The binder covers a surface made mostly of strands on a DUF1934 domain-containing protein from Nosocomiicoccus. Aromatic and aliphatic side chains form hydrophobic patches there, with charged residues and several loops around them. The binder is an 87-residue minibinder that meets this surface chiefly through its third helix. Every structure shown here, and every verdict on whether an edit helps or harms binding, is computed rather than measured.

Target sequence: MYRLKQTIKQKSGRENFSQTVKVEKILKGNRTFLKYDEMLNGETVPVILSIEDDVVRIMRSGPVTMKFQFVKGKLTDTVYETVAGRHRFKVYTTEVKTAEDEVFISYKLFENDEILGHYKYHLKKEA

Starting binder sequence: SKEVDEEIEKQIEILREEFREKYSDVDPKDLEKLIDEVLKEAKEAVYKIIEKNGGKLTRDIKRALYFLSHSLMDKAVEKYRAEKAGQ

Modelled complex:
């Protein structure tokens, strides 16, 4: 069982979320896949997190499909896909930590060079 | 439903205040018109997402409302300033 913690800090305020998730770990060549279901307001959200070298990708599937790519110190695209369309935002990743049983990501989300918020994503195996 | 509508209106008011602060250099009457147009469009888009999700509002959908509204507002203000510069 893993502990998933998320921090959302925007101008409107700060929110913290925590839940326990069951993670299926799959090793395929130089890629590690972590698959788990995140609970969101009574809805199950399937998540696939992949690690290849120093690149972490997260895909969250649902009525809002989110595709993230995190590379420390780099600006990357994040794609939000809904029935209303496809929307692209920039993500700047300030920290990425990948270890045997831990993934930590700290990032900023941008719209036209302005910060919309600061976010943390922490997945760690419980003792 | 009434709970979803109330939460959406709460988020809309938060966004409206953020835009008033962020774009305080824009003429207040013009700014309010831009805000009204942007938030109407964002709200319509988000209600389509909610409908597709069985009428349920989730954290991910609220996050989509926030980001979409900022994207639309930035474009609206950019267009407004370009039009003012061309007058």
């Amino acid at each position: 069982m893993y502990r998933l913690k998320q921090t959302i800090k925007q101008k409107s305020g700060r929110e913290n979320f925590s839940q326990t998730v069951k993670v299926e770990k799959i090793l395929k060549g130089n890629r590690t896949f972590l698959k788990y279901d995140e609970m969101l307001n009574g809805e199950t959200v399937p998540v696939i997190l992949s690690i290849e070298d120093d690149v972490v990708r997260i895909m969250r599937s649902g009525p809002v499909t989110m595709k993230f790519q995190f590379v420390k110190g780099k600006l990357t695209d994040t794609v939000y896909e809904t029935v209303a369309g496809r929307h692209r935002f920039k993500v700047y990743t300030t920290e990425v930590k990948t270890a045997e049983d831990e993934v930590f990501i700290s990032y900023k989300l941008f719209e036209n060079d302005e910060i919309l918020g600061h976010y943390k994503y922490h997945l760690k195996k419980e003792a | 439903s009434k709970e979803v509508d109330e939460e959406i209106e709460k988020q809309i008011e938060i966004l409206r205040e953020e835009f008033r602060e962020k774009y305080s250099d824009v003429d207040p009457k013009d700014l309010e018109k831009l805000i009204d147009e942007v938030l109407k469009e964002a709200k319509e888009a988000v209600y389509k997402i909610i409908e597709k999700n069985g009428g349920k509002l989730t954290r991910d959908i609220k996050r989509a409302l926030y980001f979409l509204s900022h994207s639309l507002m930035d474009k609206a203000v950019e267009k407004y300033r370009a039009e003012k510069a061309g007058q």

The first trial, N53Y, is predicted to weaken the interaction with the target. The binder's N53, in helix 2, rests against the target's loop residue P63. With tyrosine there, the complex cannot be modelled reliably, so a ring too bulky for the spot is only a possible explanation. The starting design remains the running best.

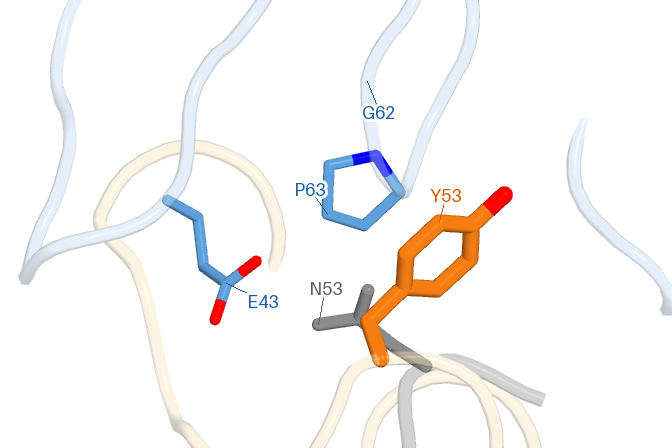
N53Y is shown beside target E43, G62 and P63, with the old side chain gray, the new one orange and the target's residues blue. Each close-up shows one of several predicted models, with close polar atoms joined by dashes; some don't hold up in repeat predictions, and the text doesn't count them.

Next is K52A, and this binder is predicted to bind more strongly than the running best. Lysine and alanine at this helix 2 position both touch target V83, while elsewhere binder R59 loses contact with target L40. A methyl group may be all that the hydrophobic valine needs, and alanine also favors a helix. K52A is carried forward.

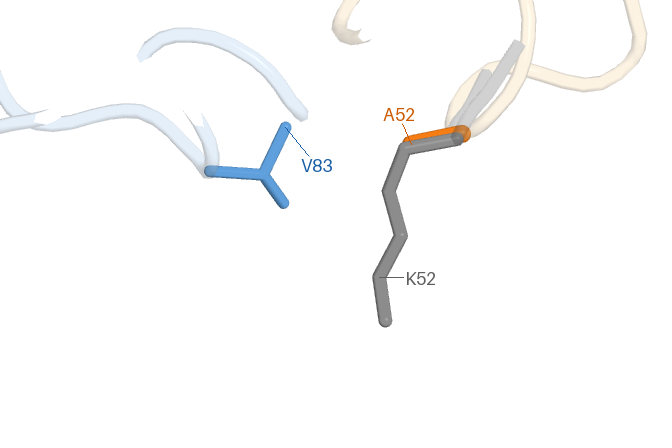
K52A is shown beside target V83.

Variant L68M comes out as affinity-preserving in the prediction. Methionine lies against target H87 from helix 3, as leucine does. Binder I61 picks up target P63, and binder I14 leaves target S12. The two similarly sized hydrophobic side chains seem interchangeable here, and the running best keeps L68.

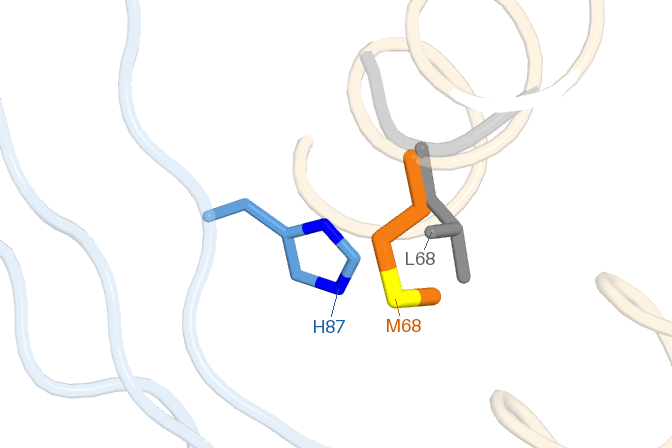
L68M is shown beside target H87.

T58L is expected to leave the binder holding the target far less tightly. Binder T58, in the loop just before helix 3, only grazes target L40, N41 and E43, and the variant has no dependable placement. Such light contacts do not explain the loss. Threonine often caps the start of a helix by hydrogen bonding to its backbone, a job leucine cannot do, so the cause may lie in the binder's own fold. The edit is dropped.

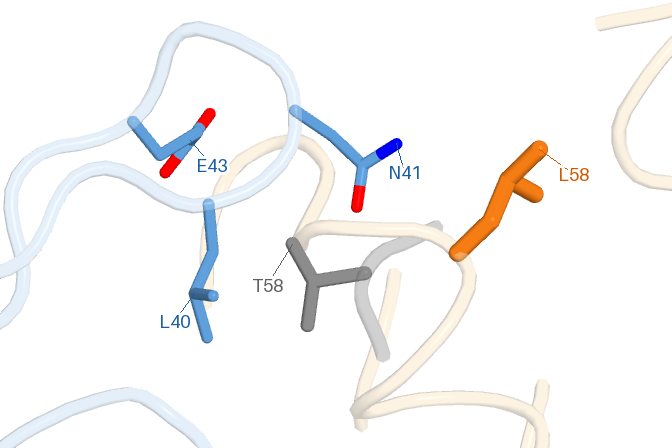
T58L is laid onto the earlier design's pose, near target L40, N41 and E43.

With F67V, modelled binding to the target rises. Binder F67, in helix 3, sits on a hydrophobic patch formed by target Y80, F89, L109, L116 and Y119. Valine keeps all of these but Y119. Binder R59 regains target L40 and binder I61 reaches target P63, while binder I14 loses target S12. The smaller side chain may let the helix settle more comfortably on the strands. F67V joins the running best.

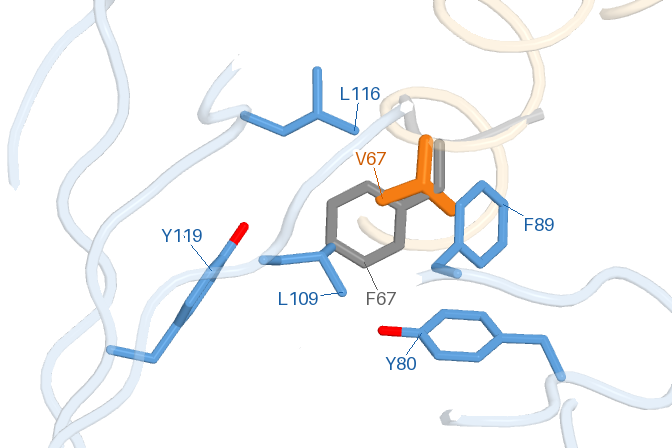
F67V is shown among target Y80, F89, L109, L116 and Y119.

The thing to know about E21I with K56L is that the pair greatly weakens the predicted interaction. Binder E21, in helix 1, forms a salt bridge with target K11, and binder K56, in the loop, forms one with target E43. The variant gives no trustworthy pose, but neither hydrophobic replacement could keep its charge pairing. The trial cannot say which edit matters more, and neither is kept.

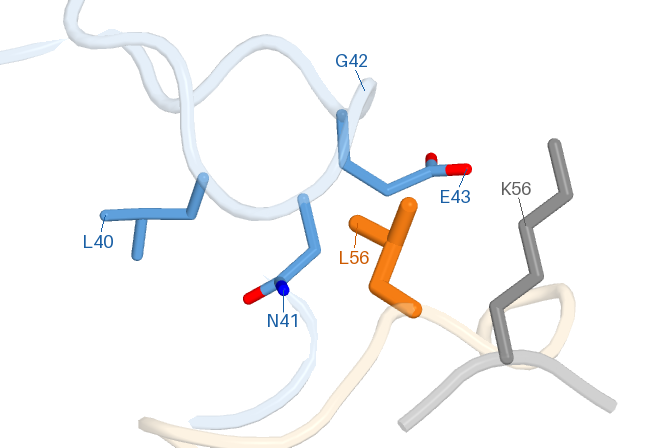
K56L is laid onto the earlier design's pose, near target L40, N41, G42 and E43.

The binder carrying I49V is computed to bind about as strongly as the running best. In helix 2, isoleucine touches target P63, T82 and A84, whereas the shorter valine reaches only P63 and T82. The A84 contact therefore appears to contribute little. I49 stays.

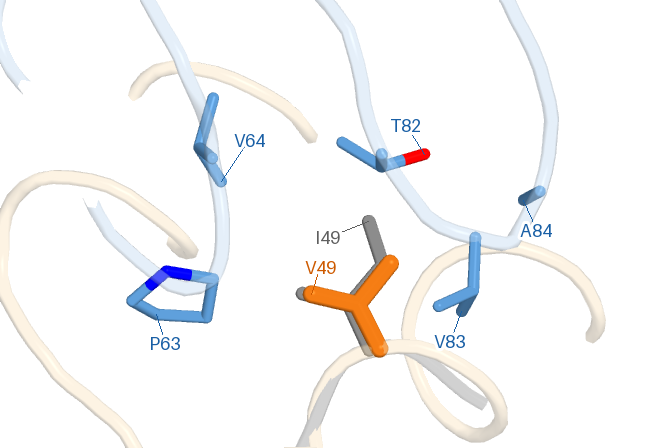
I49V is shown with target P63, V64, T82, V83 and A84.

The variant combining K22R and D60S is predicted to be strongly affinity-lowering. Binder K22, in helix 1, pairs with target E114. Binder D60, in helix 3, lies against target L40 and M66 and forms a salt bridge with target R60. No reliable arrangement emerges for the variant. Since arginine retains a positive charge while serine gives up a negative one, D60S is the likelier cause, though it is not tested alone. Both edits are set aside.

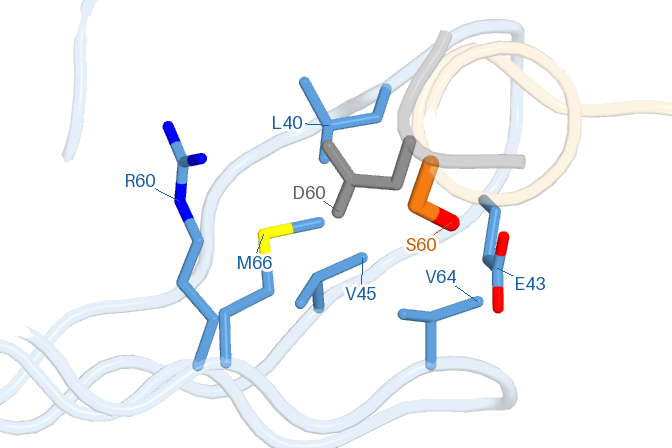
D60S is shown with target L40, E43, V45, R60, V64 and M66.

S71K is expected to leave the binder gripping the target more tightly. Serine at this helix 3 position touches only target F89. Lysine keeps that contact, hydrogen bonds to the backbone of target R88 and reaches target E111 to form a salt bridge. Its long carbon chain and charged tip plausibly suit a site where an aromatic ring lies near an acid. S71K is carried forward.

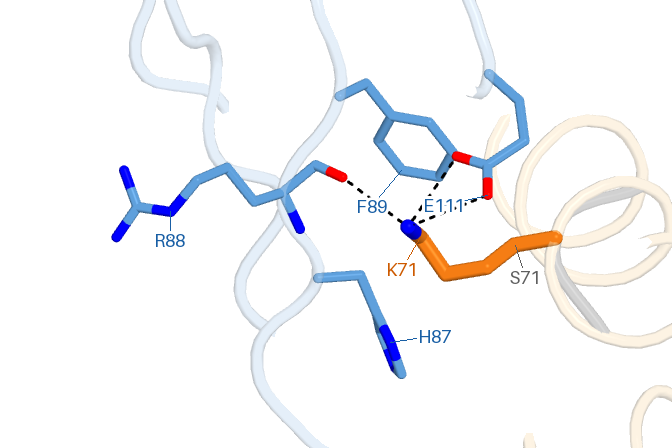
S71K is shown with target H87, R88, F89 and E111.

When T58Q and R63W are tried together, modelled binding drops. Binder Q58 makes fuller contact than threonine, touching target L40, N41 and P63. In helix 3, binder R63 hydrogen bonds to target Y80 and Y107, and tryptophan trades those bonds for packing against target M66, Y80 and L109. Binder A64 also loses target V64, and binder V67 loses target L109. Lost hydrogen bonds, a poorer helix cap or both could be responsible. The running best is unchanged.

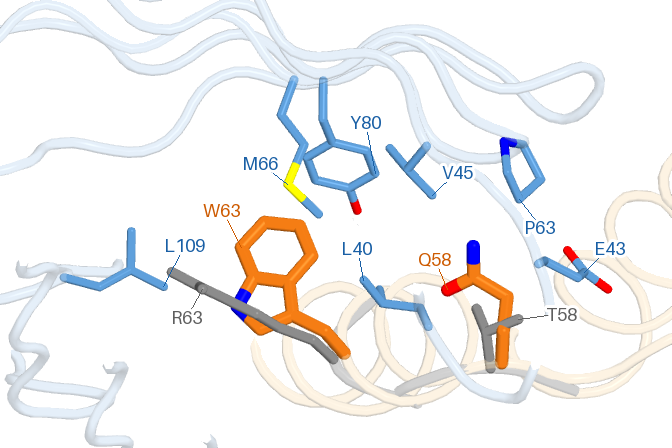
R63W and T58Q are shown with target L40, E43, V45, P63, M66, Y80 and L109.

The point about L68E with D74T is that the pair weakens the predicted interaction. Both sit in helix 3. Binder E68 adds a hydrogen bond to target H87, which leucine only packs against. Binder T74 removes an acid from beside target E111 and hydrogen bonds to that residue instead of target N112. These changes look reasonable, but binder K71 loses its salt bridge to E111, and burying a charge in place of leucine may be costly. Neither edit is retained.

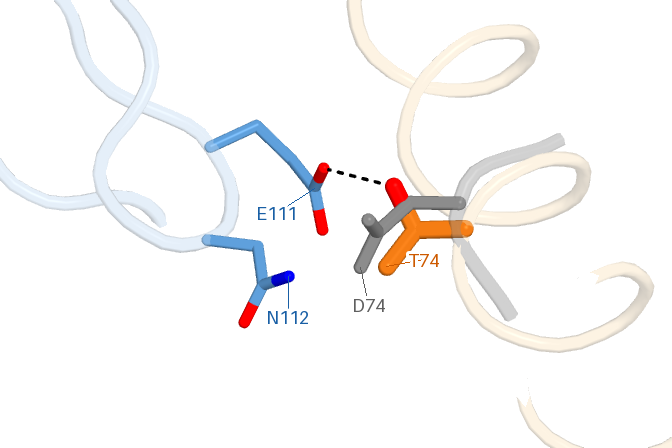
D74T is shown beside target E111 and N112.

Next is R63V, and this binder is predicted to bind far more weakly than the running best. The arginine hydrogen bonds to target Y80 and Y107 and lies against target Y119. The valine variant cannot be placed on the target with confidence. A short, nonpolar side chain presumably leaves the tyrosine hydroxyls without a partner, and valine is also a poorer helix former. The edit is dropped.

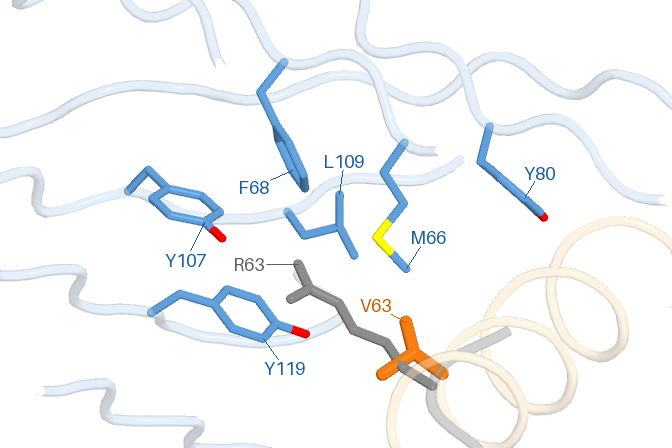
R63V is shown with target M66, F68, Y80, Y107, L109 and Y119.

Variant Y66P is computed to be sharply affinity-lowering. Binder Y66 touches target Q10 and L116 from within helix 3, and the variant's pose is too uncertain to read. Proline removes the ring and cannot donate a backbone hydrogen bond, so it probably distorts the helix that carries most of the interface. Y66 stays.

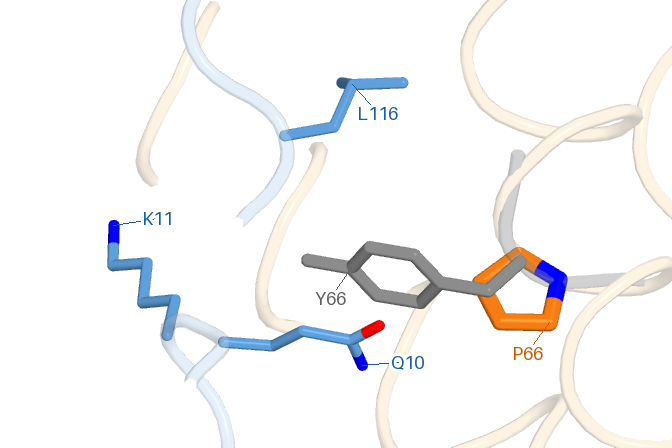
Y66P is laid onto the earlier design's pose, near target Q10, K11 and L116.

Together, T58N and D74R are expected to leave the binder binding more tightly. Binder R74 turns the like-charge encounter with target E111 into a salt bridge and still touches target N112. Binder N58 rests on target L40, and asparagine, like threonine, caps helices well. A backbone hydrogen bond to target N41 passes from binder R59 to L57, while binder V67 loses target L109 and binder K71 loses its bond to target R88. The charge reversal is an appealing explanation, but its share is not isolated. Both edits are carried forward.

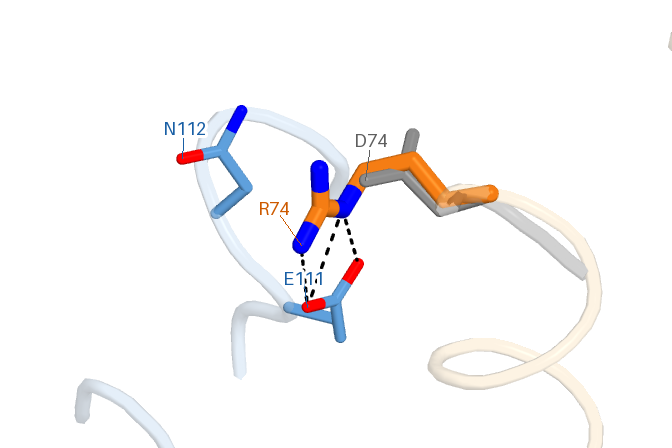
D74R is shown beside target E111 and N112.

With A52F and H70R, modelled binding falls. Binder F52 touches only target V83, as alanine does. In helix 3, binder R70 keeps histidine's contact with target L116 and adds a salt bridge to target E114 and a hydrogen bond to the backbone of target I115. Those gains do not explain the result. Binder R59 does move near the like charge of target R60, and extra bulk at binder position 52 may be unwelcome, which would agree with K52A. Neither edit is kept.

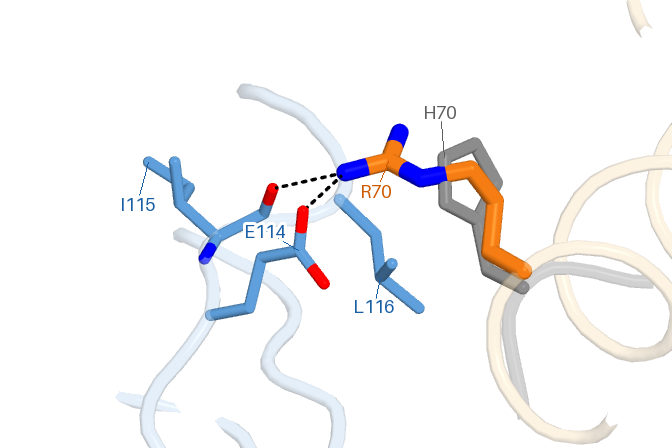
H70R is shown with target E114, I115 and L116.

The thing to know about R63E with A64F is that the pair strengthens the predicted interaction. Binder E63 exchanges arginine's hydrogen bonds to target Y80 and Y107 for bonds to target Q10 and Y119. Next along helix 3, alanine touches only target V64, whereas phenylalanine also reaches target Y80, T82 and H87. Binder R59 gains a hydrogen bond to target Q6 and takes back the backbone bond to target N41. The ring may fill unused space while glutamate satisfies the polar groups nearby, though their effects cannot be separated. Both join the running best.

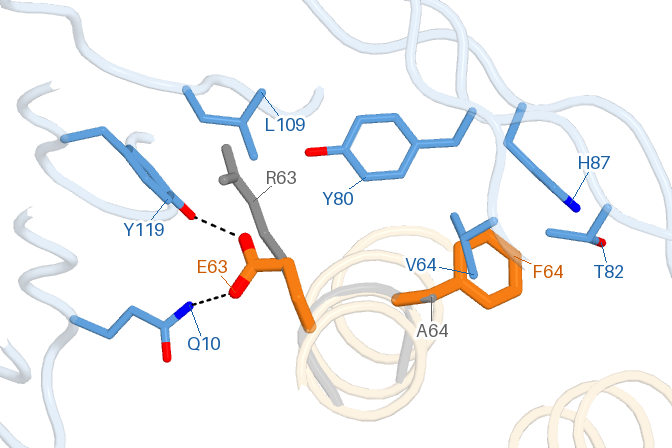
R63E and A64F are shown with target Q10, V64, Y80, T82, H87, L109 and Y119.

The binder carrying R59V is predicted to bind about as strongly as the running best. At the start of helix 3, valine keeps the packing on target F17 and L40 and the backbone bond to target N41. It gives up the hydrogen bond to target Q6 and the salt bridge to target E38, but also escapes the like charge of target R60, so these effects may cancel. Binder K71 meanwhile bonds to target H87 in place of R88 and E111. The running best keeps R59.

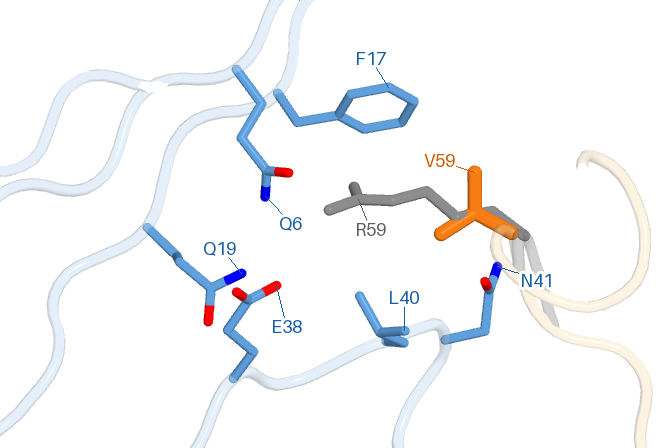
R59V is shown with target Q6, F17, Q19, E38, L40 and N41.

The best design overall carries K52A, T58N, R63E, A64F, F67V, S71K and D74R. It is predicted to bind far better than the start, and its interface is modelled with confidence.

Final binder sequence: SKEVDEEIEKQIEILREEFREKYSDVDPKDLEKLIDEVLKEAKEAVYKIIEANGGKLNRDIKEFLYVLSHKLMRKAVEKYRAEKAGQ

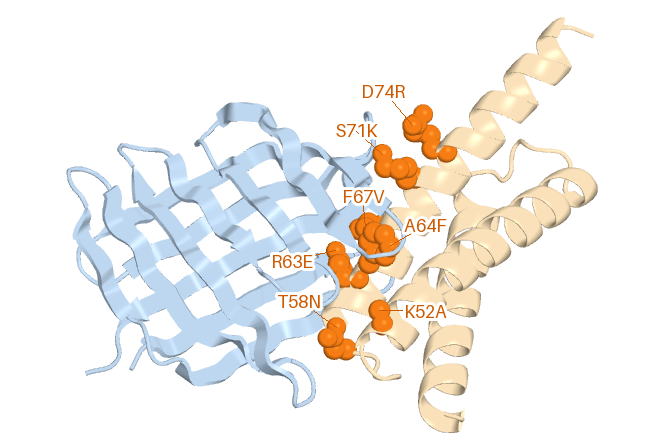
The whole final complex is shown with the target pale blue, the binder pale orange and the side chains that differ from the start as orange spheres.

Against this target, the predictions favor an unbroken helix 3 with hydrophobic side chains sized to their sites. Valine is preferred to phenylalanine at binder position 67, over target Y80, F89 and L116, and leucine or methionine serves at 68. Phenylalanine at 64 is favored together with glutamate at 63, a position that seems to need a polar side chain able to reach the target's tyrosines. In helix 2, alanine suits position 52, and either isoleucine or valine suits 49.

Around this core, the predictions favor complementary charges. Binder K71 and R74 face target E111, although R74 is supported only in company with N58. Binder D60 pairs with target R60, binder E21 with target K11 and binder K22 with target E114, and binder K56 lies by target E43. These are worth keeping, though the evidence comes from paired edits. Binder position 59 accepts arginine or valine, while 58 does best with a small, polar residue that can cap a helix. The changes to avoid are tyrosine at 53, leucine at 58, valine at 63 and proline at 66. Added contacts alone are a poor guide, since several variants gain them and are still predicted to bind more weakly.